# Substitutions in a nanobody against a Campylobacter transferase

The target is a 4'-phosphopantetheinyl transferase superfamily protein from Campylobacter sp. RM12175, or possibly one domain of it.

Target sequence: MGVDLELIKNRNFDIHMEYCFSNHQIFRVENSDNKLIEFYKIWTLKEAQIKLLNLGFYAIEKVGDEDLMNYSDIIESGDMKFIYTAVTF

Starting nanobody, numbered sequentially along the chain: QVQLQESGGGLVQAGGSLRLSCAASGTTISDIPMGWYRQAPGKQREWVAGIFPDDMTTYADFVKGRFTISRDNAKNTVFLQMNSLKPEDTAVYYCNRLIRVRDPTPDPWGKGTQVTVSS

A model of the two together, with the target as the first chain:
């Protein structure tokens, strides 16, 4: 099982999308009602898939689609919000 | 010309710590994603960690929370704090920009810095 946990921070993620996202993944973020959450959902899915598949960063733009079984949830602790994503075969 | 100079390696016992440095010239590391790589004898160079201009970080699975990538933009330097070192971490460590399939061309590699972890 591949997992990733990230603290959700308000940030300018245009550079991450330029470097790491495919065009259709960028489109998903831009058309989402909550762009920040959609960004982190795709990002944590990429990280979890890289770990599950034992890939390196070089493959970052080739992962992040929902081709594998996946689950995401938002976890609150005090004033902080985290996103947890898990991927399995 | 981009020049990358790695330092901070050495011989350390298992469970020990080292802090690697990568001084860059000819490029501004605050503007580009940077990474650490390592190469053990007889193996291919492999990615270890990456850091983005906004300090978002990413790590290879084998790191398992033991290493931390960071940078000092004023010194144009990237760091790798290595804790809980294991013999399998023995390798020459290199820094470079993060390399992707879409943009696979690295800057000229430095000499690297040798990390040797004894049991």
């Amino acid at each position: 099982m591949g997992v990733d946990l990230e603290l959700i921070k308000n940030r300018n993620f245009d550079i991450h999308m330029e470097y790491c996202f495919s065009n259709h993944q960028i489109f998903r973020v831009e058309n989402s009602d909550n762009k920040l959450i959609e960004f982190y959902k795709i990002w944590t899915l990429k990280e979890a898939q890289i770990k599950l598949l034992n890939l390196g960063f070089y493959a970052i733009e080739k992962v992040g689609d929902e081709d594998l079984m996946n689950y995401s949830d938002i976890i609150e602790s005090g004033d902080m919000k985290f996103i947890y994503t898990a991927v399995t075969f | 010309q981009v020049q990358l100079q790695e330092s901070g390696g050495g011989l350390v016992q298992a469970g020990g710590s080292l802090r690697l440095s990568c001084a860059a010239s000819g490029t501004t590391i605050s503007d580009i994603p940077m990474g650490w790589y390592r190469q053990a004898p007889g193996k291919q160079r492999e990615w270890v960690a990456g850091i983005f201009p906004d300090d978002m970080t990413t790590y290879a699975d084998f790191v398992k929370g033991r290493f931390t990538i960071s940078r000092d933009n004023a010194k144009n330097t990237v760091f790798l704090q290595m804790n809980s070192l294991k013999p399998e971490d023995t390798a020459v460590y290199y820094c470079n920009r993060l390399i992707r399939v879409r943009d696979p061309t690295p800057d000229p590699w430095g000499k690297g810095t040798q990390v040797t972890v004894s049991s």

The structures and binding effects described here may be plausible, but all are computed rather than measured.

1. Q: Which direction does predicted binding move with T58→Q in the nanobody's CDR2? A: Downward. T58 hydrogen-bonds to target E47 and rests against target F57, whereas the mutant cannot be placed on the target with confidence. Glutamine can also hydrogen-bond, but its longer reach may not suit this spacing. The starting design remains the reference, the best design so far.

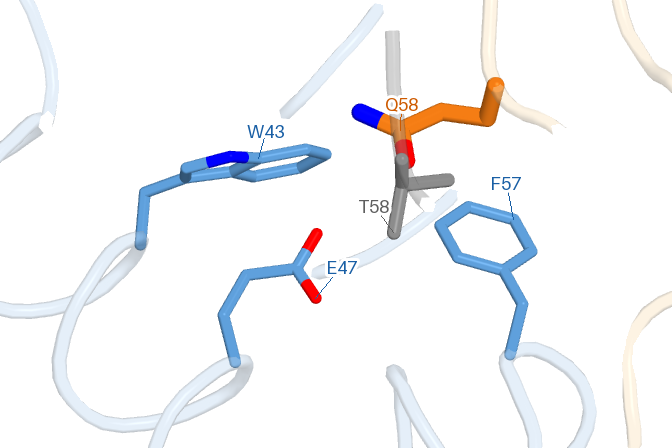
T58→Q near target W43, E47 and F57, with the old side chain in gray, the new one in orange and target residues in blue. Only one of the repeated predictions is pictured each time, with dashes for its possible hydrogen bonds; a bond that most other predictions lack is treated as absent in the text.

2. Q: Is the CDR3 mutant I99→L worth pursuing for binding? A: Yes, it is predicted to bind better. I99 only grazes target F57 and Y58, while leucine settles against Y58, and nanobody M56 gains a contact with target R11. The two side chains are the same size, so leucine's later branch point probably fits the aromatic ring better. This mutant becomes the reference.

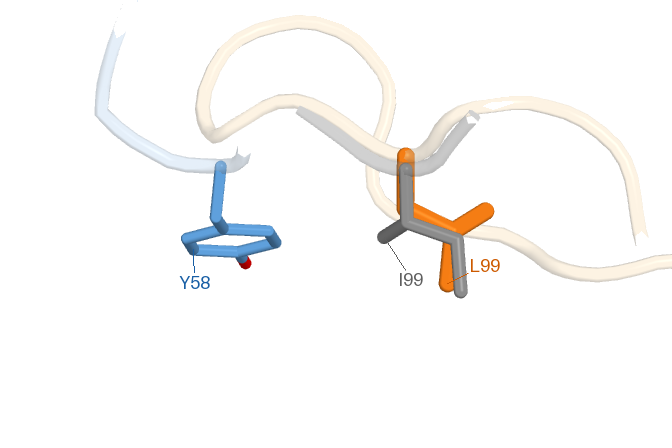
I99→L beside target Y58.

3. Q: Hypothetically, would D31→N in CDR1 make this binder worse or better? A: Neither, in the prediction. D31 has no stable contact with the target, and asparagine merely brushes target I15. The charge at this peripheral position seems to matter little, and the reference keeps D31.

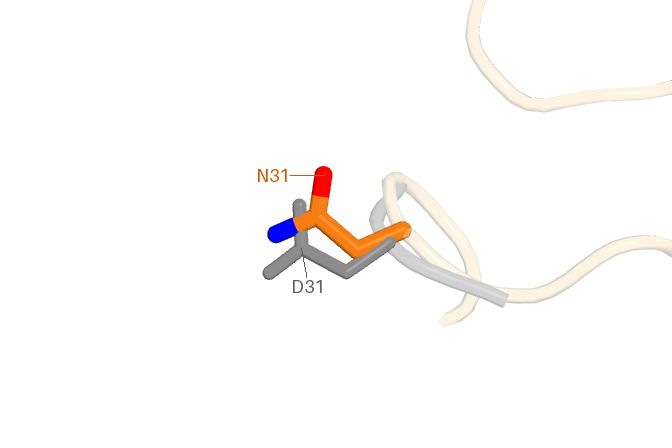
D31→N, with no target residue close enough to be drawn.

4. Q: Which way does modelled binding go with T58→Y? A: Sharply downward. No reliable binding pose emerges to replace the one in which threonine meets target E47 and F57. Tyrosine keeps a hydroxyl but carries it on the end of a large ring. Together with the glutamine result, this suggests there is room only for something small, and T58 stays.

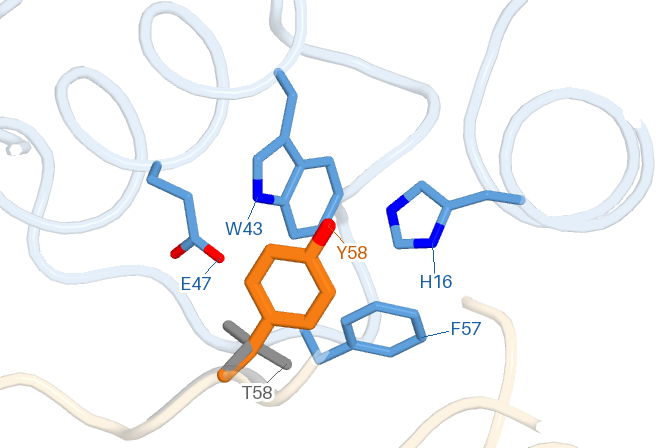
T58→Y laid onto the earlier design's pose, with target H16, W43, E47 and F57.

5. Q: Is a mutant combining D31→N with the CDR2 substitutions D55→G and T57→S worth pursuing? A: Yes, its predicted binding is better. N31 again just skims target I15, and nanobody positions 55 and 57 make no lasting target contact before or after. Nearby, nanobody F52 adds a contact with target Y19. D31→N did little alone, so the CDR2 changes may help the loop settle, but neither is tested separately. All three enter the reference.

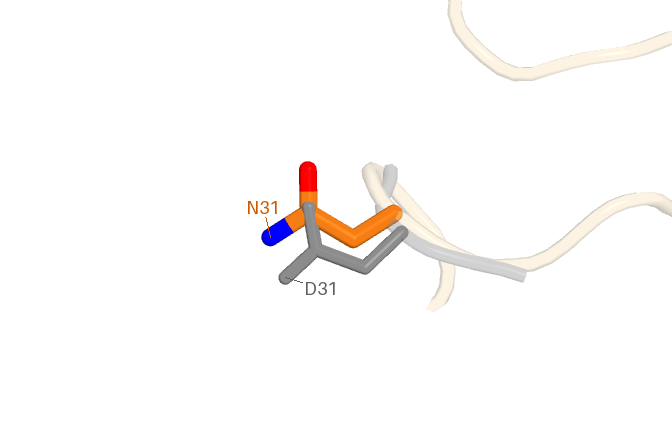
The D31→N substitution, with no target residue near enough to show.

6. Q: Would L99→P be expected to make the binder worse or better? A: Much worse. Position 99 trades target Y58 for target F57. Nanobody R100 gains a salt bridge to target E18 but loses its hydrogen bond to the target's Y19 backbone, and nanobody V101 picks up target E61. Farther away, nanobody M56 and D61 let go of target F39 and K51, respectively. Proline's constrained backbone plausibly reshapes CDR3 and shifts the whole fit, so L99 stays.

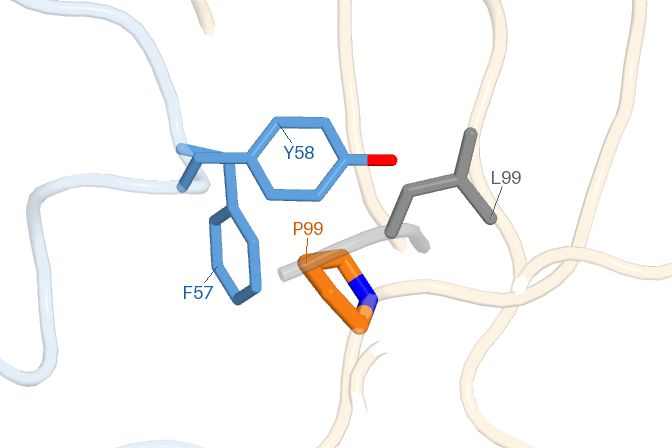
L99→P next to target F57 and Y58.

7. Q: Where does computed binding head with P53→V in CDR2 plus L99→G and P104→T in CDR3? A: Far downward. In the reference, P53 touches target I15, while L99 and P104 both lean on target Y58. The mutant has no dependable pose. Removing two prolines and adding a glycine could loosen both loops, though the blame cannot be divided among them. None is kept.

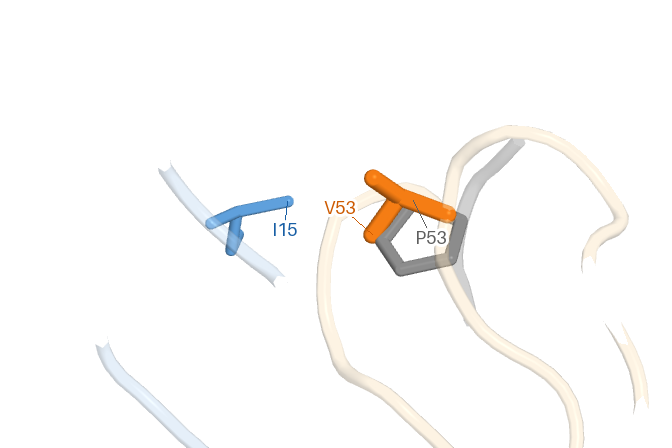
P53→V beside target I15.

8. Q: Is P33→I in CDR1 worth pursuing? A: No, it is predicted to bind far worse. P33 nestles against I15 and Y19 on a target helix, and with isoleucine the placement of the nanobody becomes uncertain. Being hydrophobic is apparently not enough here, where proline's compact shape or backbone restraint may be needed. P33 stays.

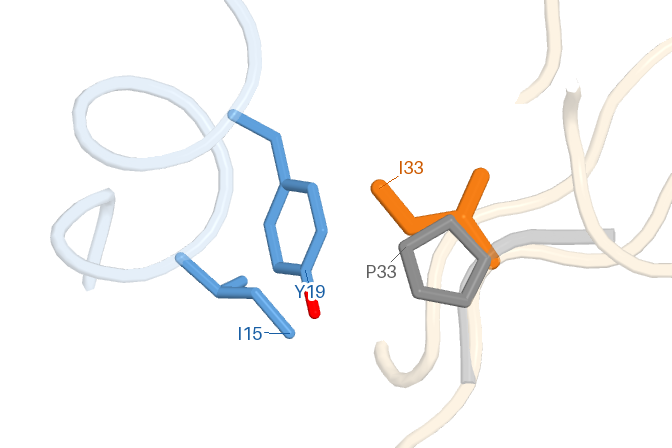
P33→I with target I15 and Y19.

9. Q: Hypothetically, would M56→T, L98→V and R100→F together make binding worse or better? A: Far worse, by prediction. M56 in CDR2 spans target R11, H16, F39 and W43, and L98 in CDR3 touches target F57. R100 lies along target Y19, F57, I60 and E61, hydrogen-bonding to the Y19 backbone and forming a salt bridge with E61. The mutant yields no trustworthy pose. It shortens two hydrophobic side chains and removes a charge, any of which could matter, and the reference is unchanged.

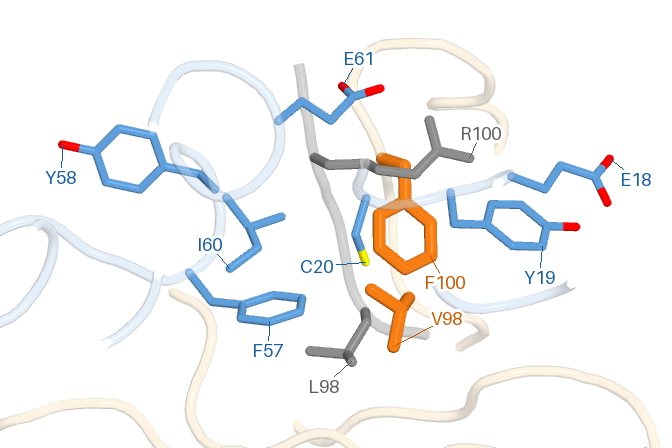
R100→F and L98→V among target E18, Y19, C20, F57, Y58, I60 and E61.

10. Q: Which direction does predicted binding take with F52→L, D54→G and V101→P? A: Steeply downward. In CDR2, F52 contacts target H16, Y19, C20, W43 and F57, while D54 forms a salt bridge with target R11 and a hydrogen bond with H16. In CDR3, V101 makes a backbone-to-backbone hydrogen bond with target Y58. The mutant's position on the target is unresolved. Losing the ring, the acid or the backbone NH could each be costly, and all three substitutions are dropped.

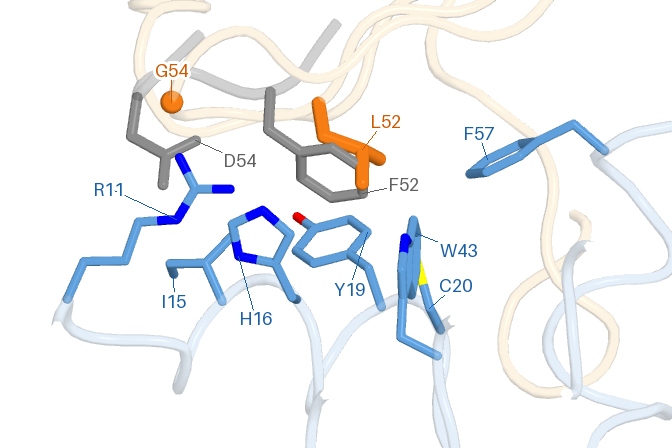
F52→L and D54→G with target R11, I15, H16, Y19, C20, W43 and F57.

11. Q: Is the V101→E mutant worth pursuing for binding? A: Yes, it binds better in the model. Glutamate keeps valine's backbone hydrogen bond to target Y58 and its contacts with Y58 and K62, then adds a salt bridge to that lysine. The new charge pair seems to outweigh two losses at target E61, a contact from nanobody R100 and a backbone hydrogen bond from nanobody R102. E101 joins the reference.

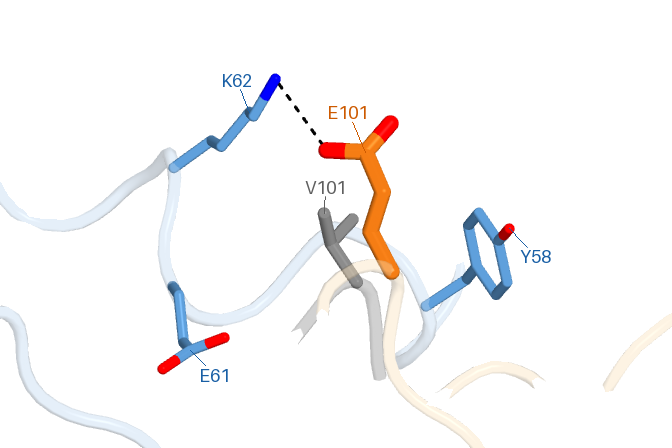
V101→E near target Y58, E61 and K62.

12. Q: Would F52→Q alone be expected to worsen or improve binding? A: It would worsen it greatly. Glutamine retains target H16 but gives up Y19, C20, W43 and F57. Nanobody P53 also loses target I15, and nanobody T58 exchanges its target partners E47 and F57 for W43. A flexible polar side chain probably cannot fill this largely aromatic patch or hold its neighbors in place. F52 stays.

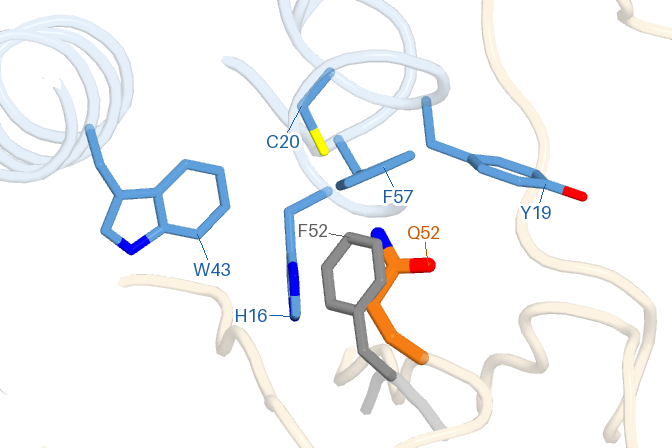
F52→Q amid target H16, Y19, C20, W43 and F57.

13. Q: Which way does modelled binding move with L98→W? A: Downward. L98 touches target F57 and hydrogen-bonds through its backbone to target Y19. Tryptophan instead lies against target Y19 and C20, without that bond. Nanobody P33 and F52 gain target I15, and framework Y37 reaches target F57. However, nanobody F52 and T58 lose F57, and framework W47 loses target G56. The bulky ring appears to displace the target's loop from its usual partners, so L98 is retained.

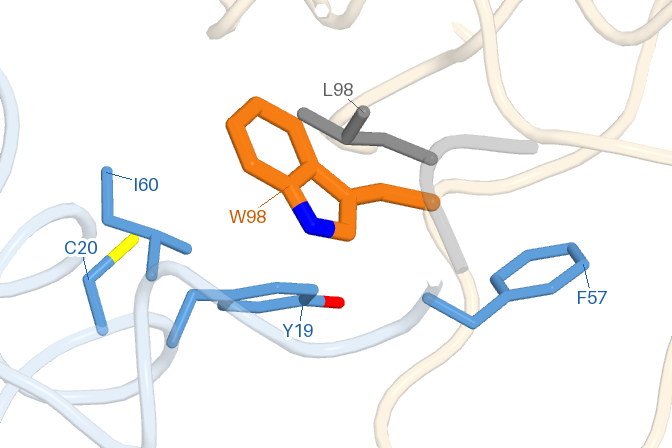
L98→W with target Y19, C20, F57 and I60.

14. Q: Is M56→Y worth pursuing? A: No, predicted binding is worse. Tyrosine forms hydrogen bonds to target E6, W43 and E47 and still touches H16, while nanobody R100 gains target F57. Methionine's contacts with target R11 and F39 disappear, though. Its flexible, nonpolar chain may fit better than a rigid ring, and new hydrogen bonds partly just replace bonds to water. M56 stays.

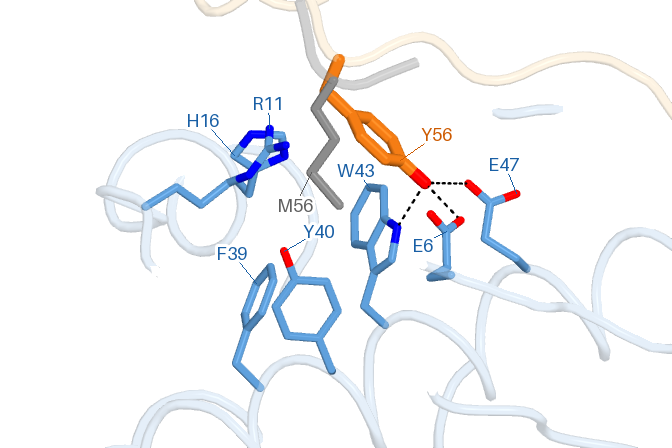
M56→Y with target E6, R11, H16, F39, Y40, W43 and E47.

15. Q: Hypothetically, would L98→R make the binder worse or better? A: Much worse, as computed. Arginine finds no stable target partner. Nanobody L99 picks up target F57, but nanobody W47, F52 and M56 lose target G56, Y19 and F39, respectively. Taken with tryptophan, this suggests position 98 suits a medium-sized hydrophobic residue, and the reference keeps leucine.

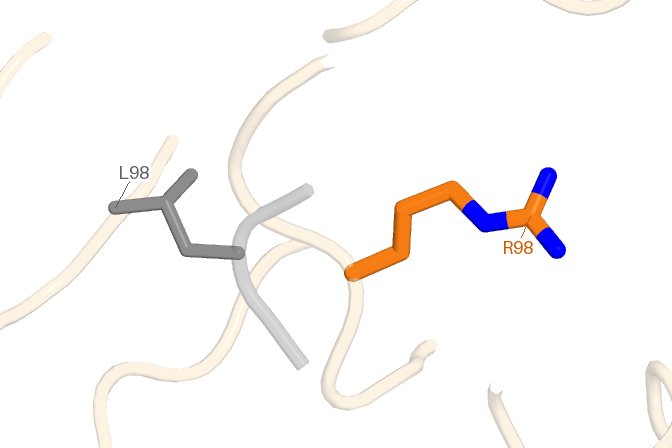
L98→R with the old binder laid onto the new pose and no target residue close enough to be drawn.

16. Q: Where does predicted binding go with P53→Y, E101→D and R102→Y? A: Down. Y53 still touches target I15, and D101 preserves glutamate's interactions with target Y58 and K62. Y102 hydrogen-bonds to target E61 but lacks arginine's salt bridge to it and its hydrogen bond to the target's E18 backbone. Nanobody P104 also loses target Y58. The missing charge pair is a plausible cause, though this mutant does not isolate it. None of the three is carried forward.

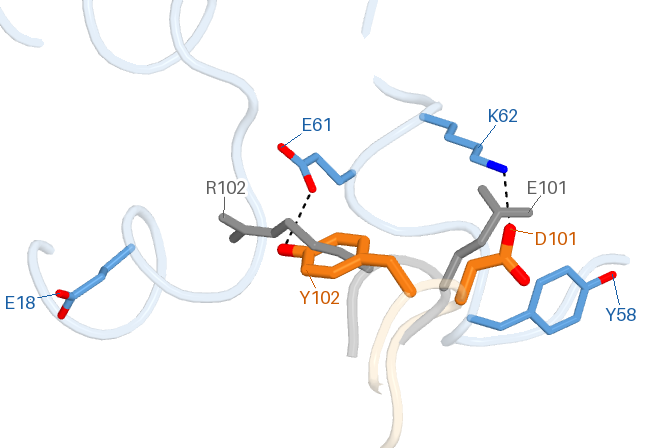
E101→D and R102→Y with target E18, Y58, E61 and K62.

17. Q: Is the P104→E mutant worth pursuing for binding? A: Yes, it is predicted to bind better. P104 rests on target Y58, whereas glutamate has no persistent target contact. Nanobody R100 regains its close contact with target E61, and nanobody R102 loses its hydrogen bond to the target's E18 backbone. These contacts do not clearly explain the gain, which may come from a change in CDR3's shape. This mutant becomes the reference.

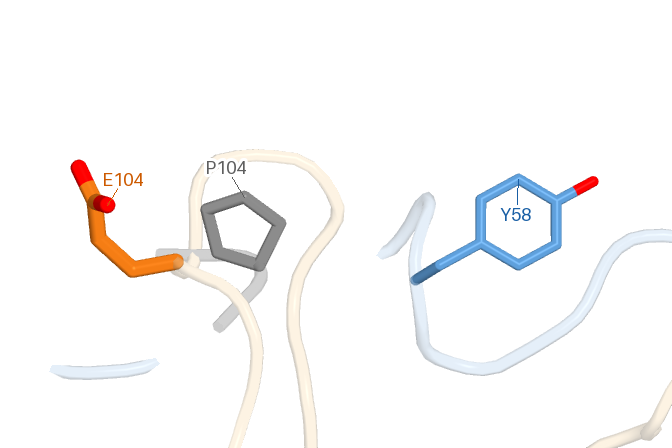
P104→E beside target Y58.

The best design overall carries D31→N, D55→G, T57→S, I99→L, V101→E and P104→E. Its interface is modelled with confidence, and its predicted binding is far better than that of the starting nanobody.

Final sequence: QVQLQESGGGLVQAGGSLRLSCAASGTTISNIPMGWYRQAPGKQREWVAGIFPDGMSTYADFVKGRFTISRDNAKNTVFLQMNSLKPEDTAVYYCNRLLRERDETPDPWGKGTQVTVSS

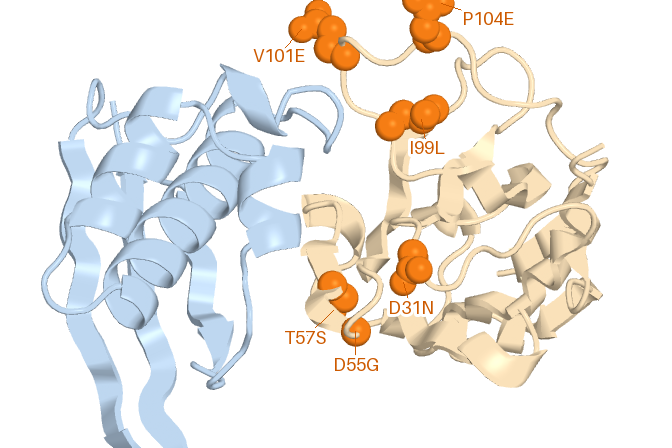
The whole final complex, with the target in pale blue, the nanobody in pale orange and side chains that differ from the start as orange spheres.

For this target, the predictions favor a closely fitted hydrophobic center. On the nanobody, that means aromatic F52 against the target's H16, Y19, C20, W43 and F57, compact P33 against target Y19, and flexible M56 reaching target F39 and W43. They also favor leucine at nanobody positions 98 and 99, and small, polar T58 to meet target E47. Framework W47 supports the fit against target G56 and F57.

Around that center, the favored design pairs opposite charges: nanobody D54 with target R11, nanobody R100 and R102 with target E61, and nanobody E101 with target K62. Only the last pair is supported by a single substitution, and position 101 also holds a backbone hydrogen bond to target Y58. Nanobody positions 31, 55, 57 and 104 have more freedom to change. The predictions argue against larger side chains at 56, 58 and 98, a polar replacement for F52, isoleucine at 33 and proline at 99, even when such changes bring new contacts.